The binder, a nanobody, covers a surface of the bacterial endoribonuclease YbeY made of short strands, neighbouring helices and the loops between them. Aromatic and aliphatic side chains lie there among several aspartates.

Target sequence: MSLFINVSGYKLVENKNITLILDSYLPNNLSTNKVSFDIVFVSKAKIQEMNKKYLNKDSATDVLSFALDQDFQTSSNLDQTINLGDVFICREMAKAKEHEINFLIVHGFLHLIGLDHSSLRQSQKWDKIEKKILTDLVIN

Starting nanobody: EVQLVESGGGLVQAGGSLRLFCAASGFTLSGSEVAWLRQAPGKRREWVALISPFDRLYYADSVKDRFTISRDNAKNTVSLQMNSLKPEDTAIYFCARKPRGRPSLWGQGTQVTVSS

The predicted pose of the binder on its target:
């Protein structure tokens, strides 16, 4: 298993199953690397500030993800741990929207590996992969 | 004209320290993803450290616990504190900025030489 998930800002009950499942969905170009991303739990005020700064939206959200530029990391070092970036989660907003934390983790992960859902084609690909991962999480 | 300029390189003995600076002109570094990379003669350019738009810090395994990246928004700089330097740290050090939706901007580099 090459994927490592670091969690901060809240004591999340570890689900090794989600890490194993997400590891199997890493892009092939990362299959020879150690790969990590961070889940950072933040307050409603903090995530609203971040959403304004990053997306120019003055509102709180339950999840916000930042993919780090992989080209700096992959083109430079062949044996380096690749940092995908951060998934920021606001528990208060997740509860208000009735979204499960595992759903938000999967959603953030798909952004970190470079998927997008802004076009019809991208949304169809996103929905297929997301549904498969969430199904795997329920079955396993 | 937009530029990144590295400074602070030089000659230092093994075990010593240096602080590199990446200064931006023509734009602000606040909220930018900024990286330090290095290239030794005859070797491929390698990533060293990165600071995210929200000031999260990331390091290559080879420099972790020895190097510290930081941002000073008031001076419009990103710096790299390099401690416990080794001869294998000898390289030209570059800073690069990845603006959202635009090509990366690179500096010209600053030479760091670590003598044994």
């Amino acid at each position: 298993m090459s994927l490592f998930i670091n969690v901060s800002g809240y004591k999340l009950v570890e689900n090794k199953n989600i890490t194993l499942i997400l590891d199997s969905y890493l892009p092939n170009n990362l299959s020879t690397n150690k790969v990590s991303f961070d889940i950072v739990f933040v307050s409603k005020a903090k995530i609203q500030e971040m959403n304004k700064k990053y997306l120019n939206k003055d509102s709180a959200t339950d999840v916000l993800s930042f993919a780090l530029d992989q080209d700096f990391q992959t083109s430079s070092n062949l044996d380096q741990t690749i940092n995908l970036g951060d998934v920021f989660i606001c528990r208060e907003m997740a509860k208000a929207k009735e979204h499960e934390i595992n759903f938000l983790i999967v959603h953030g992960f798909l952004h970190l590996i470079g998927l997008d859902h802004s076009s019809l084609r991208q949304s169809q690909k996103w929905d297929k992969i997301e549904k498969k991962i969430l199904t795997d999480l329920v079955i396993n | 004209e937009v530029q990144l300029v590295e400074s602070g390189g030089g000659l230092v003995q093994a075990g010593g320290s240096l602080r590199l600076f990446c200064a931006a002109s023509g734009f602000t570094l606040s909220g930018s993803e900024v990286a330090w990379l290095r290239q030794a003669p005859g070797k491929r350019r390698e990533w060293v450290a990165l600071i995210s738009p929200f000031d999260r810090l990331y390091y290559a395994d080879s420099v972790k616990d020895r190097f510290t990246i930081s941002r000073d928004n008031a001076k419009n700089t990103v710096s790299l504190q390099m401690n416990s330097l080794k001869p294998e740290d000898t390289a030209i050090y570059f800073c690069a900025r990845k603006p959202r939706g635009r090509p990366s901007l690179w500096g010209q580099g600053t030479q760091v030489t670590v003598s044994s």

The structures and effects described here are unverified predictions from a structural model, not measurements. Numbering is sequential along each chain and follows no antibody scheme.

At the start, the binder's A35, L37, W47, A96, K98, S104 and W106 surround target F72. In CDR1, E33 meets target L68 and D69. In CDR2, F54 rests against target M50, Y54 and F66, while R56 forms salt bridges with target D38 and D86. Each variant is compared with the template, the best design so far, and replacements always refer to the binder.

## Variant 1

The likely effect of P53I+F54V+R100T is that binding gets stronger. In CDR2, I53 reaches target F66, where proline had no steady contact. V54 keeps target Y54 and F66 and trades M50 for F88. In CDR3, T100 gives up only a marginal contact with target L55. The branched side chains may fit this aromatic patch better, though no single replacement can be credited. All three enter the template.

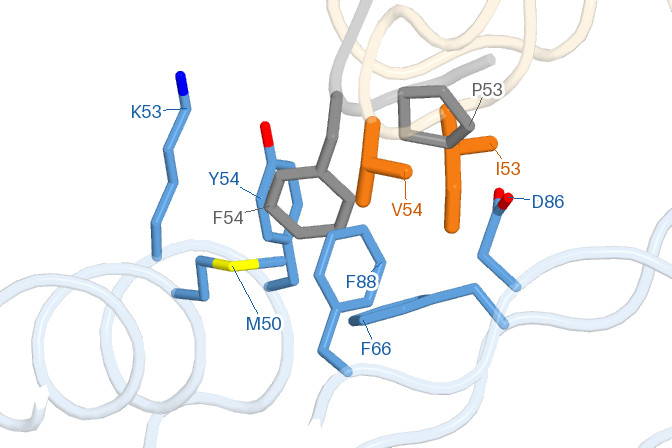
F54V and P53I near target M50, Y54, F66 and F88, with old side chains in gray, new ones in orange and target residues in blue. Dashes in these pictures mark polar contacts in a single prediction; the description keeps to bonds found in a majority of the models.

## Variant 2

Once L50R+R56L is introduced, the nanobody is predicted to become a much weaker binder. In the template, the CDR2 residue L50 touches target L68 and R56 pairs with target D38 and D86. The variant cannot be placed reliably, so its contacts are unknown. Losing the salt bridges and putting a charge beside a leucine are both plausible costs. The template stays.

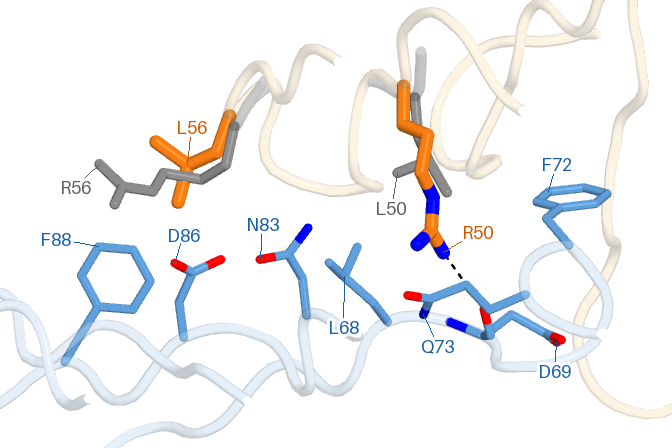
R56L and L50R near target L68, Q73, D86 and F88.

## Variant 3

When I53L+V54M+Y59I is applied, the hold on the target should weaken. L53 loses target F66 and only grazes Y54. M54 adds target M50 to the valine's contacts, but R56 comes away from target F88. Position 59 has no steady contact either way. The longer methionine may disturb its neighbours, and none of these replacements is kept.

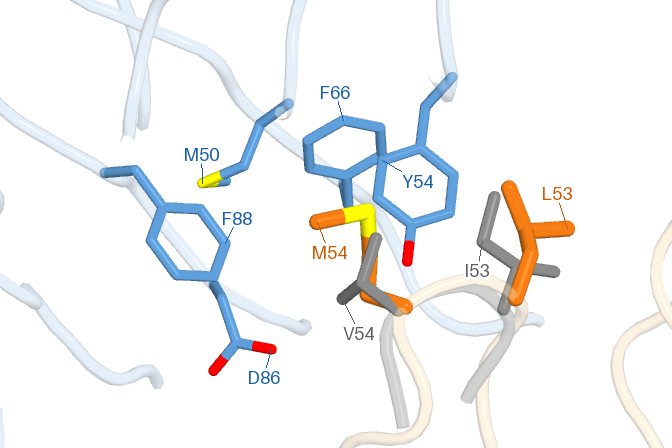
V54M and I53L near target M50, Y54, F66 and F88.

## Variant 4

L50I+V54G is likely to make binding weaker. Position 50 shifts from target L68 to Q73, and glycine leaves target Y54, F66 and F88 almost uncovered. Gains elsewhere, including a hydrogen bond from S52 to target D86, apparently cannot make up for the missing hydrophobic side chain. The template is unchanged.

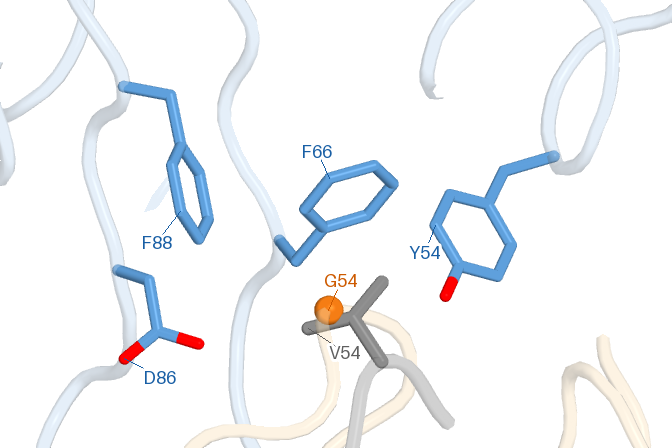
V54G near target Y54, F66 and F88.

## Variant 5

With V34S+Y58R, the nanobody is expected to become a tighter binder. The CDR2 tyrosine lay against target L68 and N83 and hydrogen-bonded to D86. Arginine keeps the first two contacts, forms salt bridges with target D38 and D86, and hydrogen-bonds to N83 and the G85 backbone. Meanwhile L50 moves from target L68 to Q73, and K98 loses a salt bridge with target D71.

A second positive charge at the acidic pair is the likeliest explanation, since position 34 in CDR1 makes no steady contact, but it is not tested alone. Both replacements join the template.

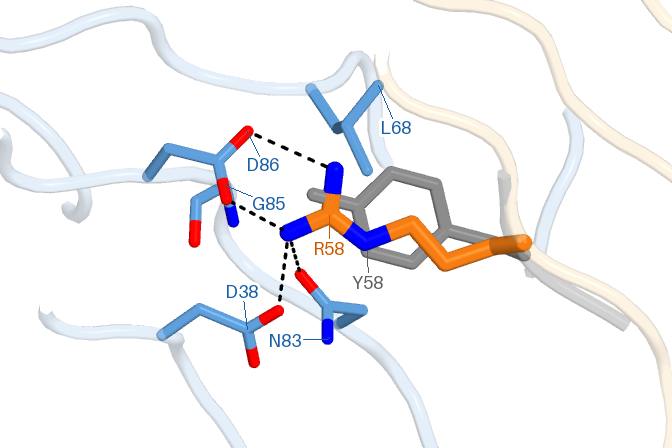
Y58R near target D38, L68, N83, G85 and D86.

## Variant 6

When E33D is applied, binding should strengthen. Aspartate keeps the glutamate's contacts with target L68 and D69, including the hydrogen bond to the D69 backbone. It no longer reaches target F72, and R58 loses its hydrogen bond to target N83. The contacts do not explain the gain, although a shorter side chain may make the same backbone bond at less cost in flexibility. D33 is carried forward.

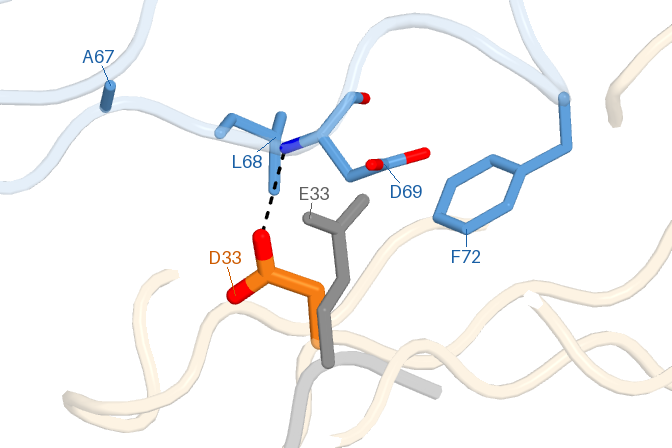
E33D near target L68, D69 and F72.

## Variant 7

The predicted effect of R56Y is that binding gets weaker. Tyrosine still lies against target D86 and F88 and adds V40, but the salt bridges to D38 and D86 disappear. Because this replacement comes alone, it is the clearest sign that charge matters more here than extra nonpolar contact. The template keeps R56.

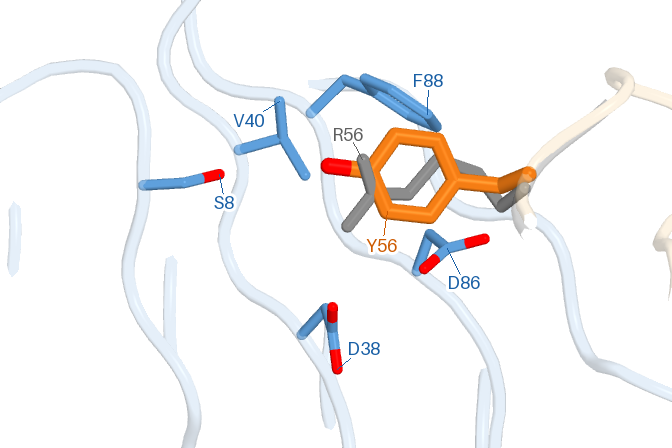
R56Y near target D38, V40, D86 and F88.

## Variant 8

Once L50M+T100R is introduced, the nanobody is predicted to bind about as tightly as before. Methionine extends position 50 from target Q73 to L68 and N83, while D33 loses its packing against target D69 and W106 leaves target F72. These shifts may cancel. Position 100 has no steady partner before or after, and the template stands.

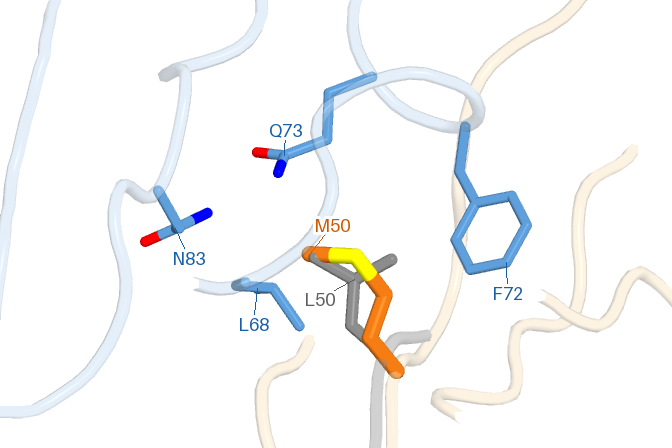
L50M near target L68, Q73 and N83.

## Variant 9

With D33Q, the interaction should weaken. Glutamine retains target L68 and the hydrogen bond to the D69 backbone, but no longer nestles against D69. Framework R45 also loses its backbone bond to target N77. As glutamate also fares worse than aspartate, short length probably matters here. D33 stays.

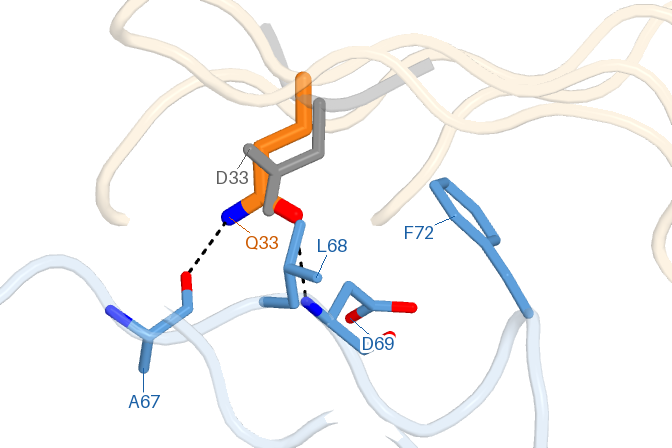
D33Q near target L68, D69 and F72.

## Variant 10

G31F+T100R+S104T is likely to leave binding about the same. In CDR1, F31 reaches target Y54, which glycine did not, and R100 brushes the same ring. In CDR3, T104 hydrogen-bonds to target D71, where serine only skimmed D69, D71 and F72. These additions seem peripheral and are not adopted.

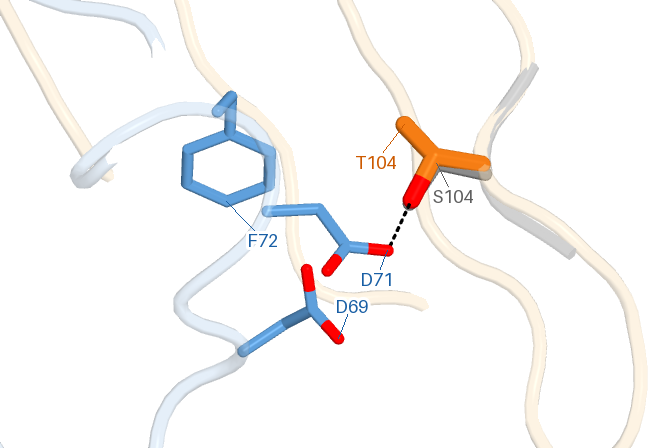
S104T near target D69, D71 and F72.

## Variant 11

After D33I+R56M+S104A, the nanobody is expected to be a far weaker binder. I33 still touches target L68 and D69 but cannot hydrogen-bond through its side chain. M56 covers target D86 and F88 without salt bridges, and R58 loses target L68 and G85. A104 settles against target F72, yet the polar losses probably dominate. The template is retained.

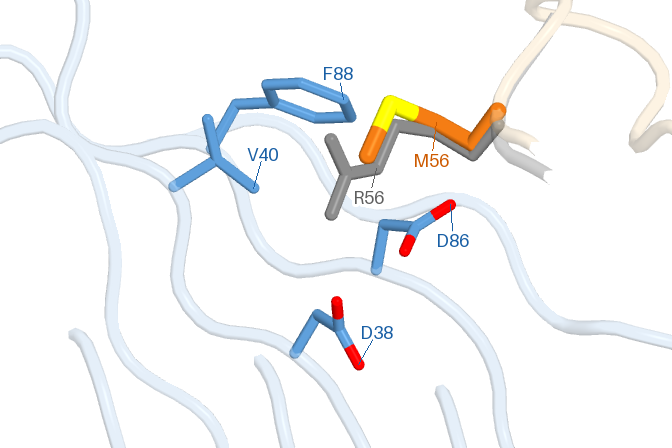
R56M near target D38, D86 and F88.

## Variant 12

When D33I+R56N+R58A is applied, binding should weaken sharply. N56 offers a hydrogen bond to target D86, and A58 scarcely reaches target L68 and N83, so neither arginine remains to pair with target D38 and D86. I33 again lacks the bond to the target's D69 backbone. A neutral hydrogen bond appears a poor substitute for the charges, and the variant is dropped.

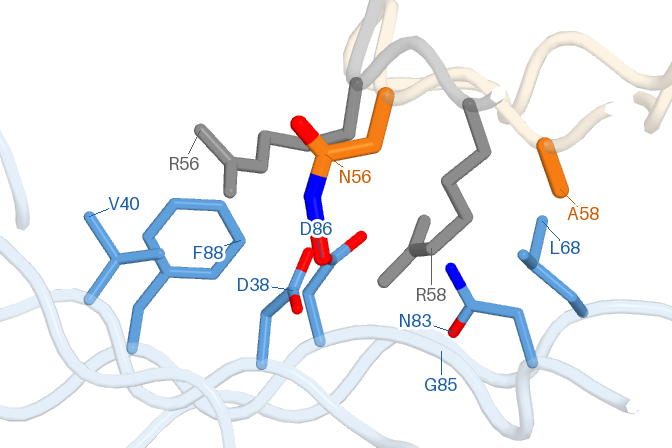
R56N and R58A near target D38, L68, N83 and D86.

## Variant 13

The likely effect of G31F+L50M is that binding gets neither stronger nor weaker. F31 again finds target Y54, and the methionine adds target L68 and N83 to Q73. Even with no contacts lost elsewhere, the extra coverage brings no evident benefit. The template is unchanged.

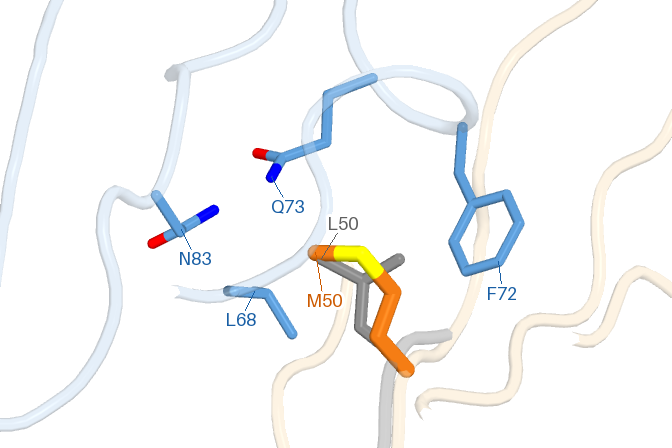
L50M near target L68, Q73 and N83.

## Variant 14

Once S104Y is introduced, the nanobody is predicted to become a much weaker binder. Where serine hardly met the target, tyrosine presses against D69, D71 and F72 and hydrogen-bonds to both aspartates and the F72 backbone. However, D33 loses its packing against target L68 and D69, and R45 its backbone bond to target N77. The large ring probably pushes the binder out of position. S104 stays.

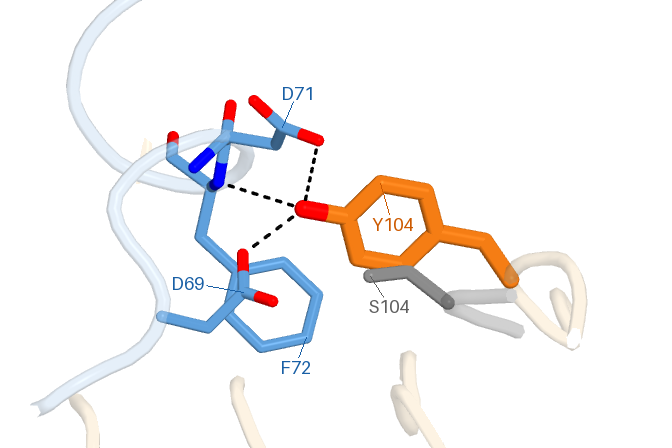
S104Y near target D69, D71 and F72.

## Variant 15

With T100R+S104T, binding should persist essentially unchanged. Position 100 remains without steady contact, and T104 again adds a hydrogen bond to target D71. Threonine seems small enough to be tolerated, but offers no reason to change the template.

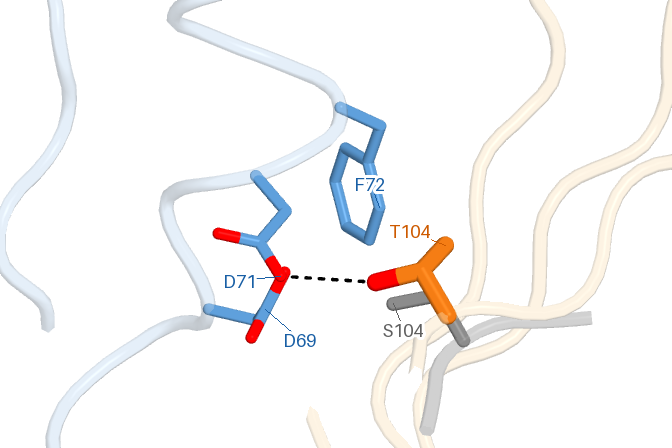
S104T near target D69, D71 and F72.

## Variant 16

I53Y+V54W+D55L is likely to make binding far weaker. Y53 turns the isoleucine's light contacts with target Y54 and F66 into firm ones. W54 gives up target M50, which the valine touches in the current template, but spreads to A67 and L68 and hydrogen-bonds to D86. Position 55 stays marginal. D33 loses its packing against target L68 and D69, suggesting that the added bulk displaces CDR1. The template stays.

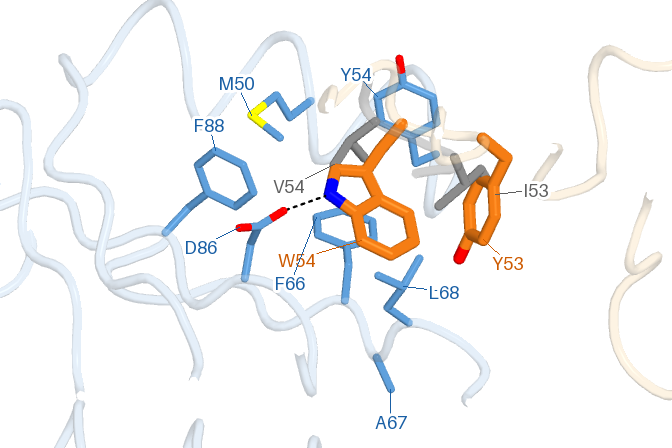
V54W and I53Y near target Y54, F66, L68, D86 and F88.

## Variant 17

With L50Q+V54Y+R58H, the nanobody is expected to become a much weaker binder. Q50 leaves target Q73 for L68 and the D69 backbone. The new tyrosine keeps target Y54 and F66 but loses M50 and F88. Histidine, usually neutral, hydrogen-bonds to target N83 and D86 but lacks the arginine's salt bridges. W47 also loses contacts with target S76 and Q80. The causes cannot be separated, and nothing is carried forward.

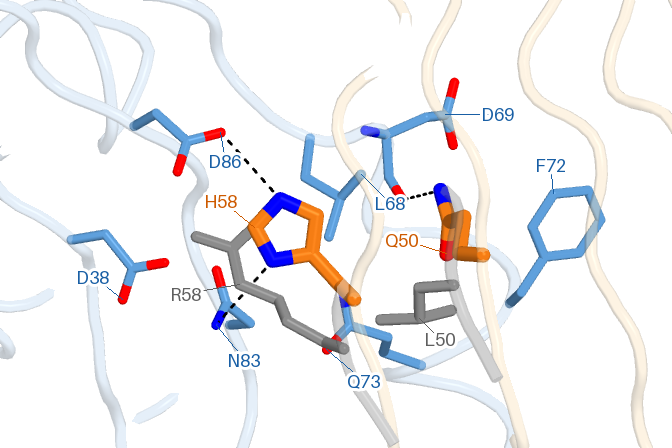
R58H and L50Q near target D38, L68, D69, N83 and D86.

## Variant 18

When D33G+S52Y+K98F is applied, binding should weaken greatly. No dependable complex emerges, so only the old contacts are known. Glycine removes the side chain that bonds to the target's D69 backbone. Large rings replace S52, which skims target L68 and D86, and K98, which lies against target D69 and F72. Crowding is a plausible cause, and the template stands.

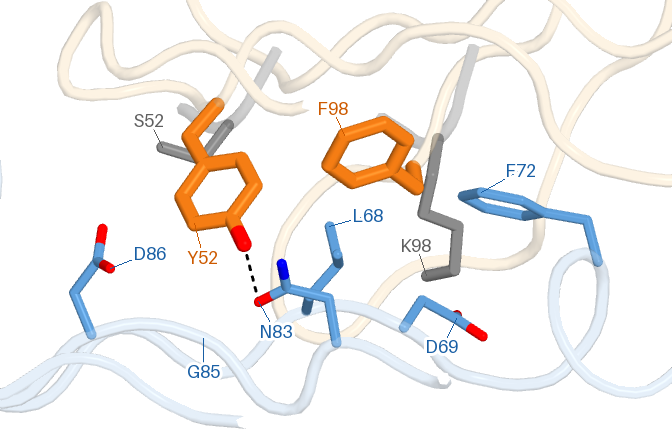
S52Y and K98F near target L68, D69, F72 and D86.

## The resulting design

The best design is variant 6, which carries E33D+V34S+P53I+F54V+Y58R+R100T. It is predicted to bind far better than the starting nanobody, with moderate confidence in the modelled interface.

Final nanobody: EVQLVESGGGLVQAGGSLRLFCAASGFTLSGSDSAWLRQAPGKRREWVALISIVDRLRYADSVKDRFTISRDNAKNTVSLQMNSLKPEDTAIYFCARKPTGRPSLWGQGTQVTVSS

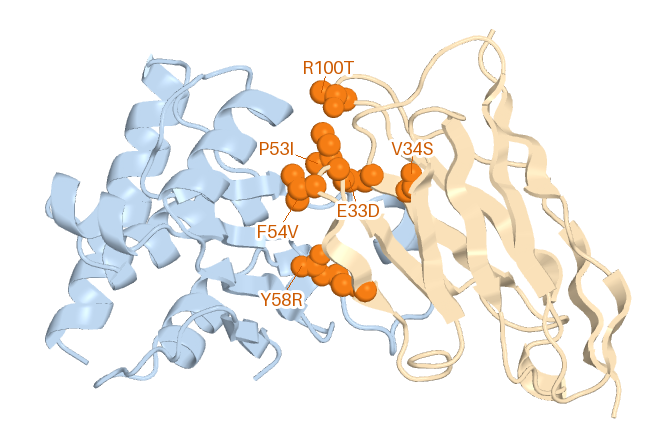
The final complex, with the target in pale blue, the binder in pale orange and the side chains that differ from the start as orange spheres.

## What the target asks of a binder

The predictions favor arginines at binder positions 56 and 58, both paired with target D38 and D86. Every variant that removes either one fares worse. They also favor the short aspartate at 33, bonded to the target's D69 backbone, and a compact hydrophobic residue at 54 against target M50, Y54, F66 and F88. Valine does best there, though it is only tested alongside other replacements.

The binder's A35, L37, A96, K98 and W106 enclose target F72, while R45 and W47 hold the target's stretch from Q73 to Q80. These positions are largely untested and are reasonable to preserve. Leucine or methionine serves at 50 and serine or threonine at 104, while the replacements at 31 and 100 appear to matter little.

The predictions argue against neutralising the arginines, lengthening residue 33, placing a large ring at 104, and probably glycine or bulky side chains at 54. Added contacts do not by themselves improve predicted binding, especially when they displace existing ones.